The target was a PAS domain-containing protein from Pseudomonadota, and the sequence used may represent a single domain of it. Its site was a surface made largely of loops, with adjoining helix and strand residues, where a hydrophobic patch lay beside polar and charged side chains. The binder was a nanobody. All structures and binding outcomes described here were computed, and none was measured.

Target sequence: MQSFDAISTAALHGMDDAGLDALSYGVIGLDRNGLVVVYNATEAALAGLSRSRVVGGQFFDNIAQCMNNFMVAQRFEDEPELDAVIDFVLTLRMKPTPVKLRLLQTRDVPLRYVLVERDLAGR

Starting nanobody sequence: EVQLVESGGGLVQAGGSLRLFCAASGFTISDYEMAWLRQAPGKRREWVALIFSNGFTFYADSVKDRFTISRDNAKNTVSLQMNSLKPEDTAIYFCARKISLKKILWGQGTQVTVSS

Predicted complex (target, then binder):
């Protein structure tokens, strides 16, 4: 299942770029040091950040500092098995945007995933 | 020197209120996201409230509508107003600033004890 609520860490890891870009929600894949490995087209378009400027960068330290807190980034450091949906407000580019975040990490997949779902129906 | 110092902890009866303070030195609190966390005996440290540089606040479900985080930029302090306290709120409360993914600035903590 590819829906925001149902997709697994293993399924994300097994997708190619075309598959990730077809998802209706943002996908950010990080290595264990916070370096961006995956940044799908949906997230790039909605966040207004180009993939080429984001991939290879330090996500929480430099790119999305609003997520570098105990609610989001620290959970990956504390929980080697993580699957949580949280309500959040992104402040990327100084524009507060309510989102749902899904935080995914399992011991058997090398990437940490942040999934971003924006409520576009009420816009 | 960069430092956080908590105060205002103590013993309070269930249903009561308490206000914690966190004084920051060596940096301007309004430039950063600040947090209150707590650690109950035998449990992991957990976040309870965040305040962002733009003034947005977030609360853990267990404290929502009972706790209020705020800051005083003139005094360079963050505070936590705790109302309707329960014995489950008994913990050491920490003020913190996340520096980077791997690095956290912690205060020493202040004990809050809620008696039934």
């Amino acid at each position: 299942m590819q829906s925001f609520d149902a997709i697994s860490t293993a399924a994300l890891h097994g997708m190619d770029d075309a598959g990730l870009d077809a998802l209706s929600y943002g996908v950010i894949g990080l290595d264990r040091n916070g370096l961006v490995v995956v940044y799908n087209a949906t997230e790039a378009a909605l966040a207004g950040l180009s993939r080429s400027r984001v991939v290879g960068g330090q996500f929480f330290d430099n790119i999305a500092q609003c997520m570098n807190n105990f609610m989001v980034a620290q959970r990956f450091e504390d929980e080697p098995e993580l699957d949580a949906v949280i309500d959040f407000v992104l402040t990327l580019r100084m524009k507060p945007t309510p989102v749902k975040l899904r935080l995914l990490q399992t011991r058997d997949v090398p990437l940490r995933y942040v999934l971003v779902e924006r409520d576009l129906a009420g816009r | 020197e960069v430092q956080l110092v908590e105060s205002g902890g103590g013993l309070v009866q269930a249903g009561g209120s308490l206000r914690l303070f966190c004084a920051a030195s060596g940096f301007t609190i309004s430039d950063y996201e600040m947090a209150w966390l707590r650690q109950a005996p035998g449990k992991r440290r957990e976040w309870v409230a965040l305040i962002f540089s733009n003034g947005f606040t977030f609360y853990a479900d267990s404290v929502k509508d009972r706790f209020t985080i705020s800051r005083d930029n003139a005094k360079n302090t963050v505070s936590l107003q705790m109302n309707s306290l329960k014995p489950e709120d008994t913990a050491i409360y920490f003020c913190a600033r996340k520096i980077s993914l791997k690095k956290i600035l912690w205060g020493q903590g202040t004990q809050v004890t809620v008696s039934s």

Residues are numbered sequentially along each chain, so the nanobody's numbers do not follow an antibody scheme. In the starting model, target Phe70 was surrounded by the binder's Ala35 in CDR1, Leu50 in CDR2, Ala96, Lys98 and Ile104 in CDR3, and Leu37, Trp47 and Trp106 in the framework. The CDR2 residues Phe52, Phe56 and Phe58 together covered target Met71, Phe88, Val89 and Pro96, while CDR3 reached toward target Asp61 and Glu77. This design served as the current lead at the outset.

The Lys98→Arg variant, altered in CDR3, was predicted to bind far more weakly than the starting design. Lys98 had lain against target Asn68, Asn69, Phe70 and Gln74, donating a hydrogen bond to Gln74. With arginine, the complex could not be modelled with confidence, so there were no new contacts to examine. Because the positive charge was preserved, the likely problem was shape: a broad guanidinium group may not fit where the slimmer lysine did.

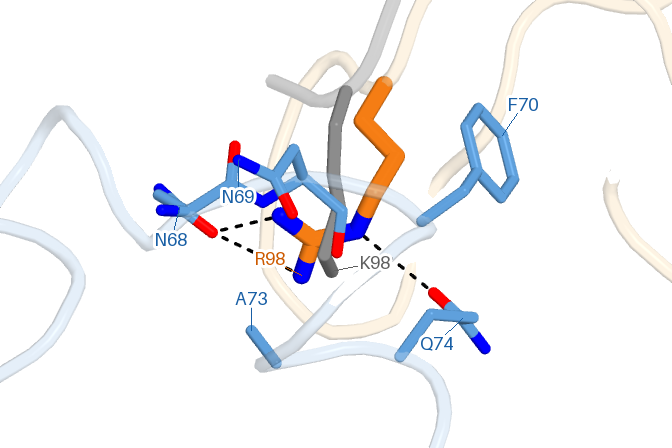
Binder Lys98→Arg, with the old side chain in gray, the new one in orange, and target Asn68, Asn69, Phe70, Ala73 and Gln74 in blue. In every panel, a dashed line is a polar contact in that particular model; only those that persist from model to model count as bonds in the text.

With Leu101→Phe, also in CDR3, the nanobody was predicted to bind more weakly. Leucine had contacted target Asn33, Phe60 and Glu77, and its backbone had hydrogen-bonded to Asp61. Phenylalanine kept all of this and reached target Gly34 and Ala73 as well, but binder Lys98 lost its packing against Gln74, and binder Lys102 its packing against Glu77. The larger ring seemed to gain contacts at its neighbours' expense, and leucine stayed.

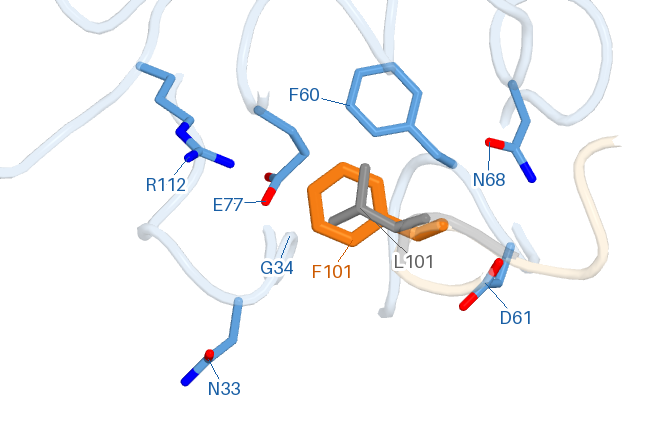
Binder Leu101→Phe among target Asn33, Gly34, Phe60, Asp61 and Glu77.

The CDR3 substitution Ser100→Arg left predicted binding about the same. Serine had only grazed target Asp61 and Asn68, whereas arginine rested against Asp61, though without a salt bridge. Next to it, binder Leu101 exchanged its contact with target Asn33 for one with Ala73. Placing a positive side chain beside an acidic one brought no clear benefit here, and the substitution was not kept.

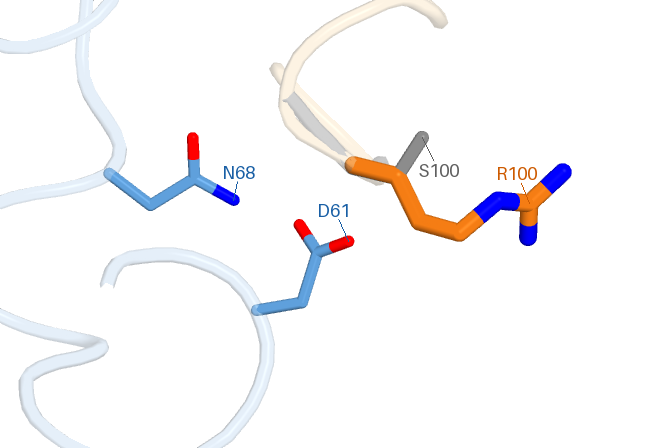
Binder Ser100→Arg beside target Asp61 and Asn68.

In CDR1, Glu33→Thr gave a variant that was predicted to bind more tightly, and it became the current lead. Glutamate had formed a hydrogen bond with target Asn69, which the shorter threonine hardly reached. Elsewhere, binder Leu101 gained a contact with target Ala73. One plausible reading was that the hydrogen bond had not repaid the cost of drawing a charged carboxylate partly out of water, a cost that a small neutral side chain would reduce. The adjustment around Leu101 may also have contributed.

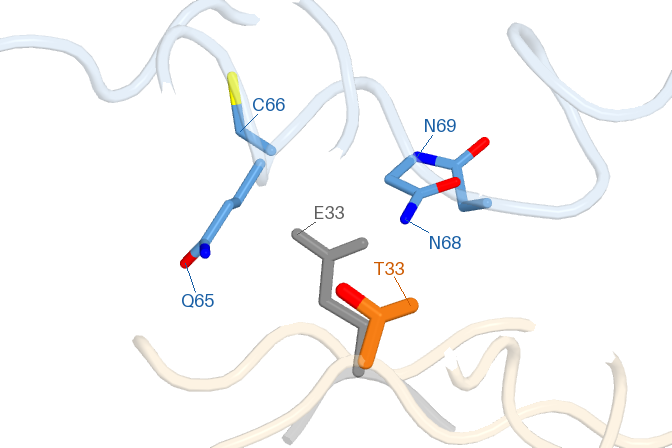
Binder Glu33→Thr with target Gln65, Cys66, Asn68 and Asn69.

Built on the Thr33 lead, Leu101→Asn was predicted to bind more weakly. The backbone hydrogen bond to target Asp61 survived, but leucine's contacts with target Asn33, Phe60, Ala73 and Glu77 all disappeared. Asparagine is branched much like leucine but is smaller and polar, which suggested that nonpolar surface mattered at this position. The substitution was dropped.

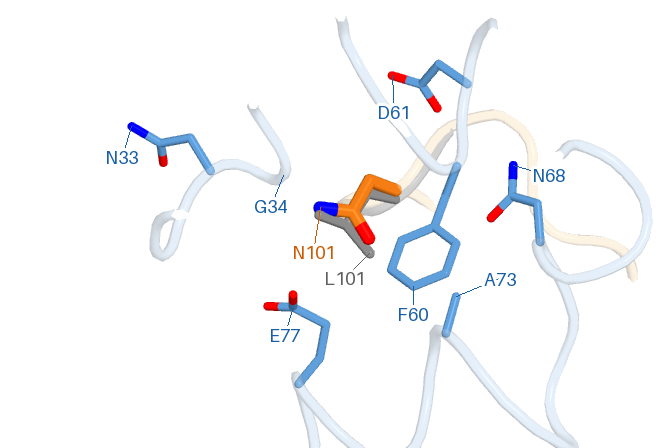
Binder Leu101→Asn with target Asn33, Phe60, Asp61, Ala73 and Glu77.

The Phe56→Ile variant, in CDR2, was predicted to bind about as tightly as the current lead. The phenylalanine ring had spanned target Val89 and Pro96, and isoleucine retained only the Val89 contact. Apparently neither aromaticity nor the reach to Pro96 was essential as long as a hydrophobic side chain met Val89. With nothing gained, Phe56 remained.

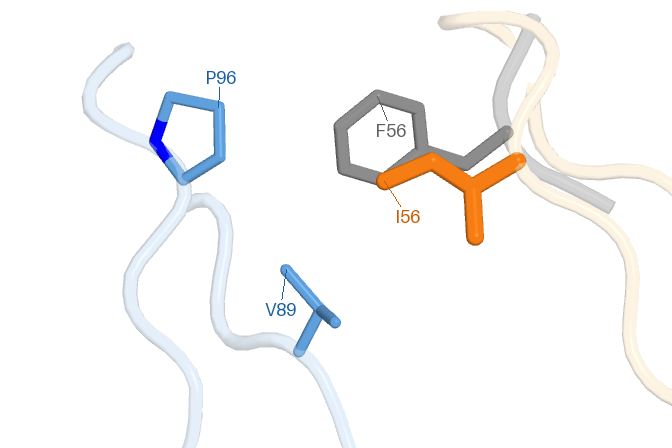
Binder Phe56→Ile next to target Val89 and Pro96.

At the same position, Phe56→Lys was predicted to bind far more weakly and was discarded. The model gave no reliable placement for this variant, so what became of the contacts with target Val89 and Pro96 could not be seen. Both side chains are nonpolar and offer nothing to stabilize an ammonium group, so lysine was probably a poor chemical match for them.

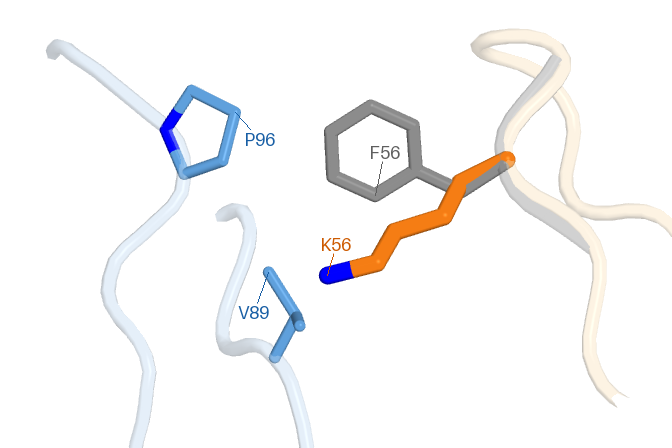
Binder Phe56→Lys, laid onto the earlier design's pose, with target Val89 and Pro96.

Arg97→Lys, near the base of CDR3, made no appreciable difference to predicted binding. Arginine and lysine each made only marginal contact with target Phe70. Exchanging one long, positive side chain for another left the interface essentially as it was, and the current lead was retained.

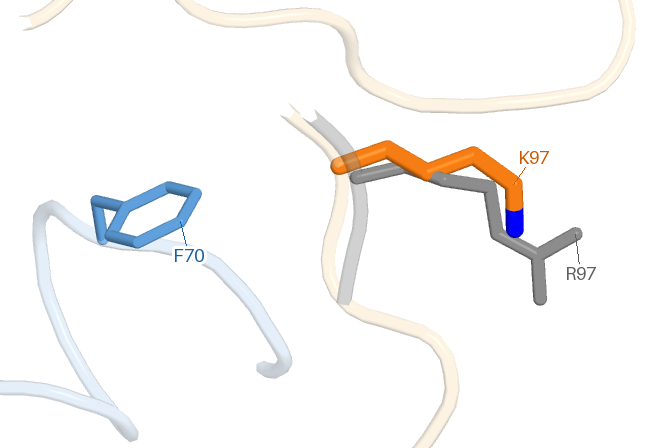
Binder Arg97→Lys near target Phe70.

A variant carrying Phe52→Tyr in CDR2 was predicted to bind more weakly. Phenylalanine had sat against target Phe88. Tyrosine preserved that contact, added one with target Cys66, and hydrogen-bonded to both the Cys66 backbone and target Asn69, while binder Leu101 lost touch with target Ala73. Burying the hydroxyl may have cost more than its hydrogen bonds returned, or accommodating it may have shifted the binder. Despite the added bonds, the variant was set aside.

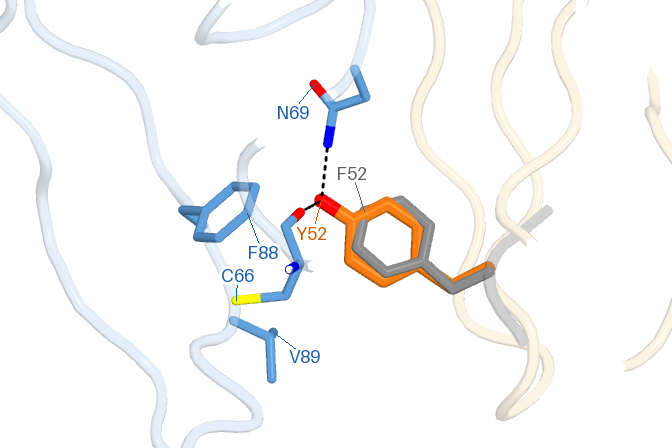
Binder Phe52→Tyr with target Cys66, Asn69, Phe88 and Val89.

With Phe56→Ser, the nanobody was predicted to bind far more weakly than the current lead. No trustworthy arrangement of the complex emerged. Serine is small and polar, and presumably could not replace the ring's coverage of target Val89 and Pro96. Taken with the isoleucine and lysine variants, this pointed to a need for hydrophobic bulk at binder position 56.

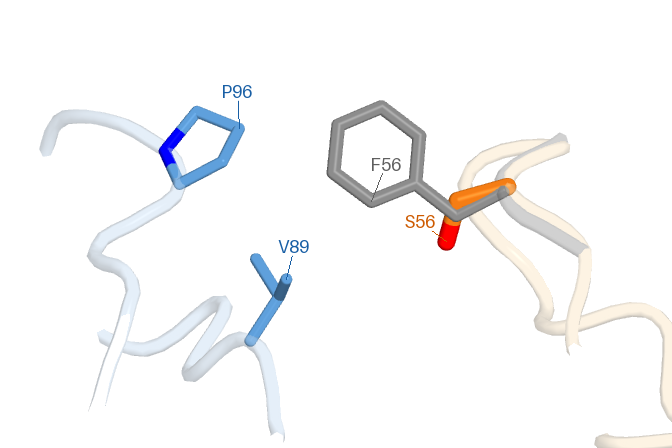
Binder Phe56→Ser, superimposed on the earlier design's pose, with target Val89 and Pro96.

The CDR3 variant Arg97→Tyr was predicted to bind more tightly and became the current lead, now carrying both Thr33 and Tyr97. Like arginine, tyrosine only skimmed target Phe70, so the contacts did not explain the gain. Since lysine had been neutral, removing the positive charge or adding a ring might have helped indirectly, perhaps by steadying CDR3 between binder Ala96 and Lys98, both of which touched Phe70. That remained a conjecture.

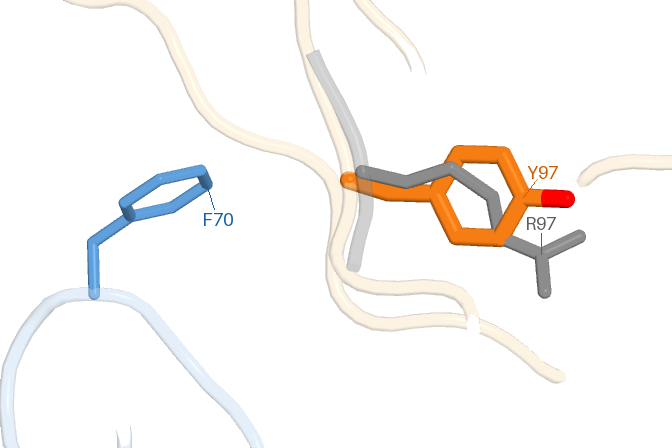
Binder Arg97→Tyr near target Phe70.

On this lead, Leu101→Gln was predicted to bind more weakly. Of leucine's packing partners on the target, Asn33, Phe60, Ala73 and Glu77, glutamine kept only Phe60. It retained the backbone hydrogen bond to Asp61 and formed new hydrogen bonds with Glu77 and the backbones of target Arg32 and Gly34. Binder Lys102 no longer pressed against Glu77, though it was also no longer close to the like charge of target Arg112. The polar gains apparently did not make up for the lost packing, and leucine was kept.

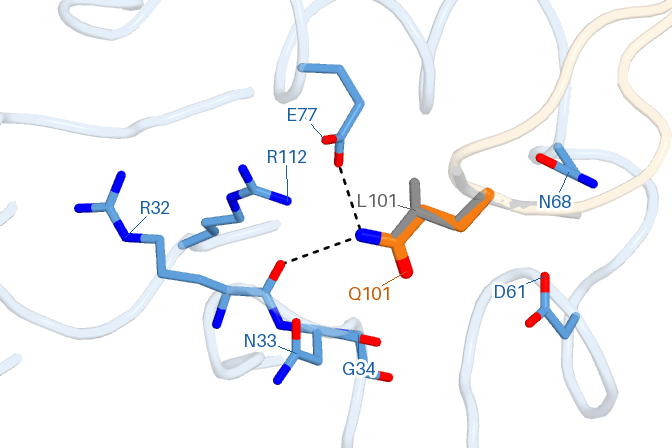
Binder Leu101→Gln among target Arg32, Asn33, Gly34, Asp61, Glu77 and Arg112.

Leu50→Tyr, in CDR2, produced a variant predicted to bind far more weakly. In the current lead, Leu50 was tucked against target Asn69 and Met71, on either side of Phe70 in the sequence. The tyrosine variant could not be placed on the target with any certainty. A longer, rigid side chain with a polar tip probably found no room so near the centre of the interface, and it was not carried forward.

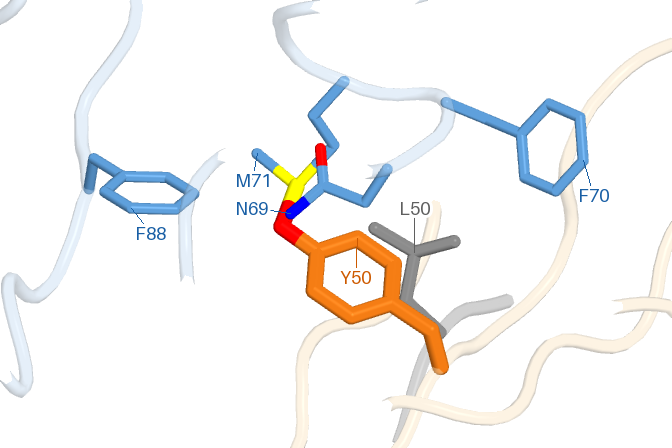
Binder Leu50→Tyr with target Asn69, Phe70, Met71 and Phe88.

Leu101→Asn, this time made on the lead containing Tyr97, was again predicted to bind more weakly. Asparagine held on to target Phe60 as well as the backbone hydrogen bond to Asp61, but lost the contacts with target Asn33, Ala73 and Glu77. The preference for leucine therefore held in both backgrounds. Alongside the phenylalanine and glutamine variants, this suggested that both size and nonpolar character counted here.

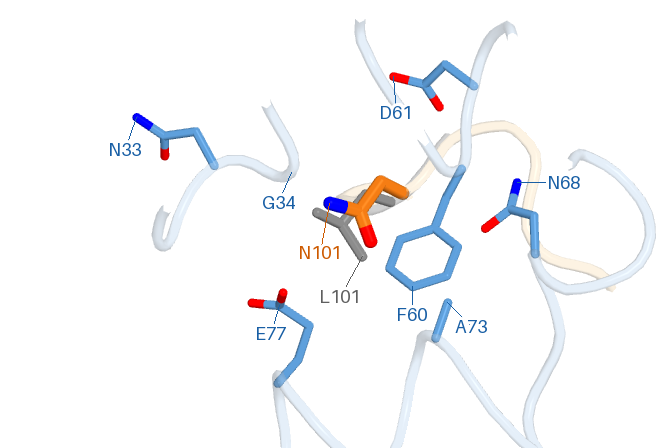
Binder Leu101→Asn beside target Asn33, Gly34, Phe60, Asp61, Ala73 and Glu77.

The Ser100→Leu variant was predicted to bind far more weakly, and the current lead stood. Where serine had lightly brushed target Asp61 and Asn68, leucine lay against Asp61. Binder Leu101 lost its contact with target Asn33, and binder Lys102 was no longer near target Arg112. Arginine at position 100 had also met Asp61 and cost the Asn33 contact, with no net penalty, so those changes alone were unlikely to be the cause. More plausibly, a nonpolar side chain shielded the carboxylate from water and offered no polar partner in return.

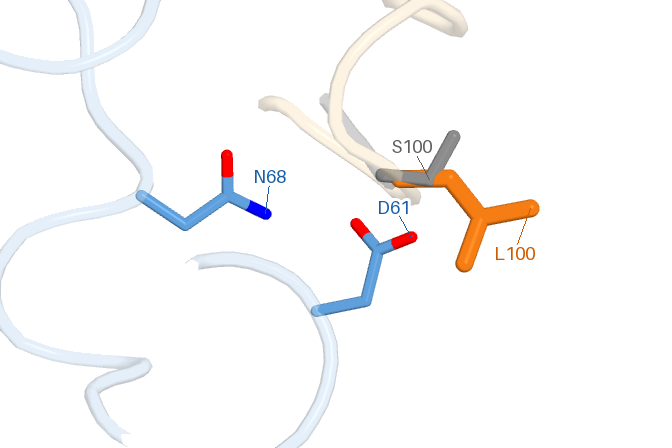
Binder Ser100→Leu beside target Asp61 and Asn68.

For Asn54→Tyr in CDR2, predicted binding was essentially unchanged. Asparagine had scarcely reached target Thr91 and Pro96, and tyrosine made fuller contact with Thr91. That extra contact, probably at the rim of the site, seemed to be worth little, and the substitution was not adopted.

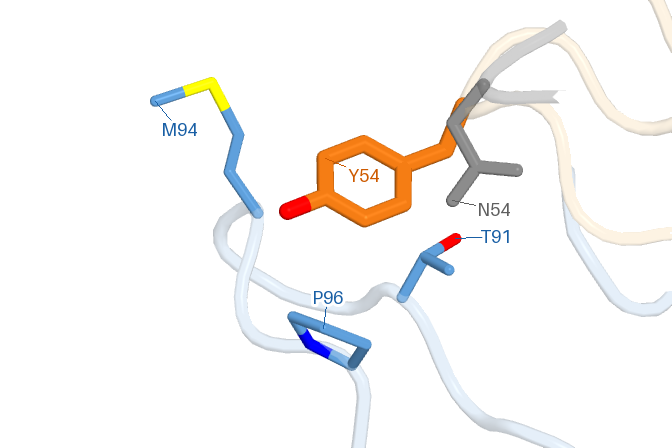
Binder Asn54→Tyr with target Thr91, Met94 and Pro96.

The best design overall was the starting nanobody with Glu33→Thr and Arg97→Tyr. It was predicted to bind far more tightly than the start, and its interface was modelled with confidence.

Final nanobody sequence: EVQLVESGGGLVQAGGSLRLFCAASGFTISDYTMAWLRQAPGKRREWVALIFSNGFTFYADSVKDRFTISRDNAKNTVSLQMNSLKPEDTAIYFCAYKISLKKILWGQGTQVTVSS

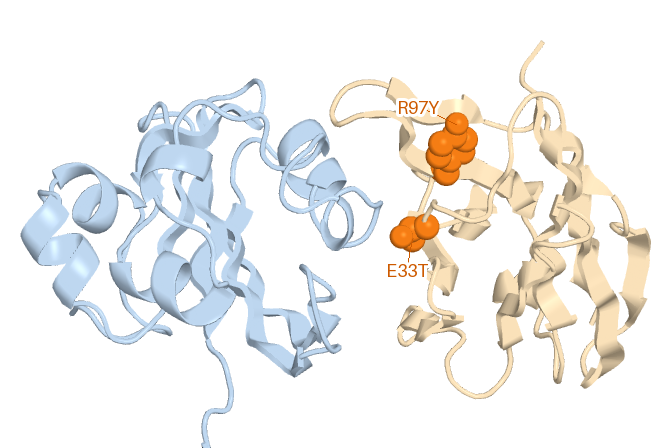
The whole final complex, with the target in pale blue, the binder in pale orange, and the side chains from Glu33→Thr and Arg97→Tyr as orange spheres.

For this target, the predictions favored a binder that enclosed target Phe70 and Met71 in nonpolar side chains. Binder Ala35, Leu37, Trp47, Phe58, Ala96, Ile104 and Trp106 supplied much of that surface, although none of them was varied. Close by, binder position 50 favored leucine over the bulkier tyrosine, and position 98 favored lysine, with its hydrogen bond to target Gln74, over arginine. Facing target Phe88 and Val89, the binder did better with phenylalanine than tyrosine at 52 and needed a sizeable hydrophobic residue, phenylalanine or isoleucine, at 56. Leucine was the best residue tried at binder position 101, against target Phe60 and Ala73, while neighbouring Lys102 formed a salt bridge with target Glu77.

The predicted gains came from neutral residues that hardly touched the target, threonine at binder position 33 and tyrosine at 97, each replacing a charged one. The predictions argued against enlarging the binder's closely fitted side chains, putting polar residues at 56 or 101, and setting a hydrophobic residue at 100 beside target Asp61. They also gave no reward for extra hydrogen bonds that came at the price of existing packing.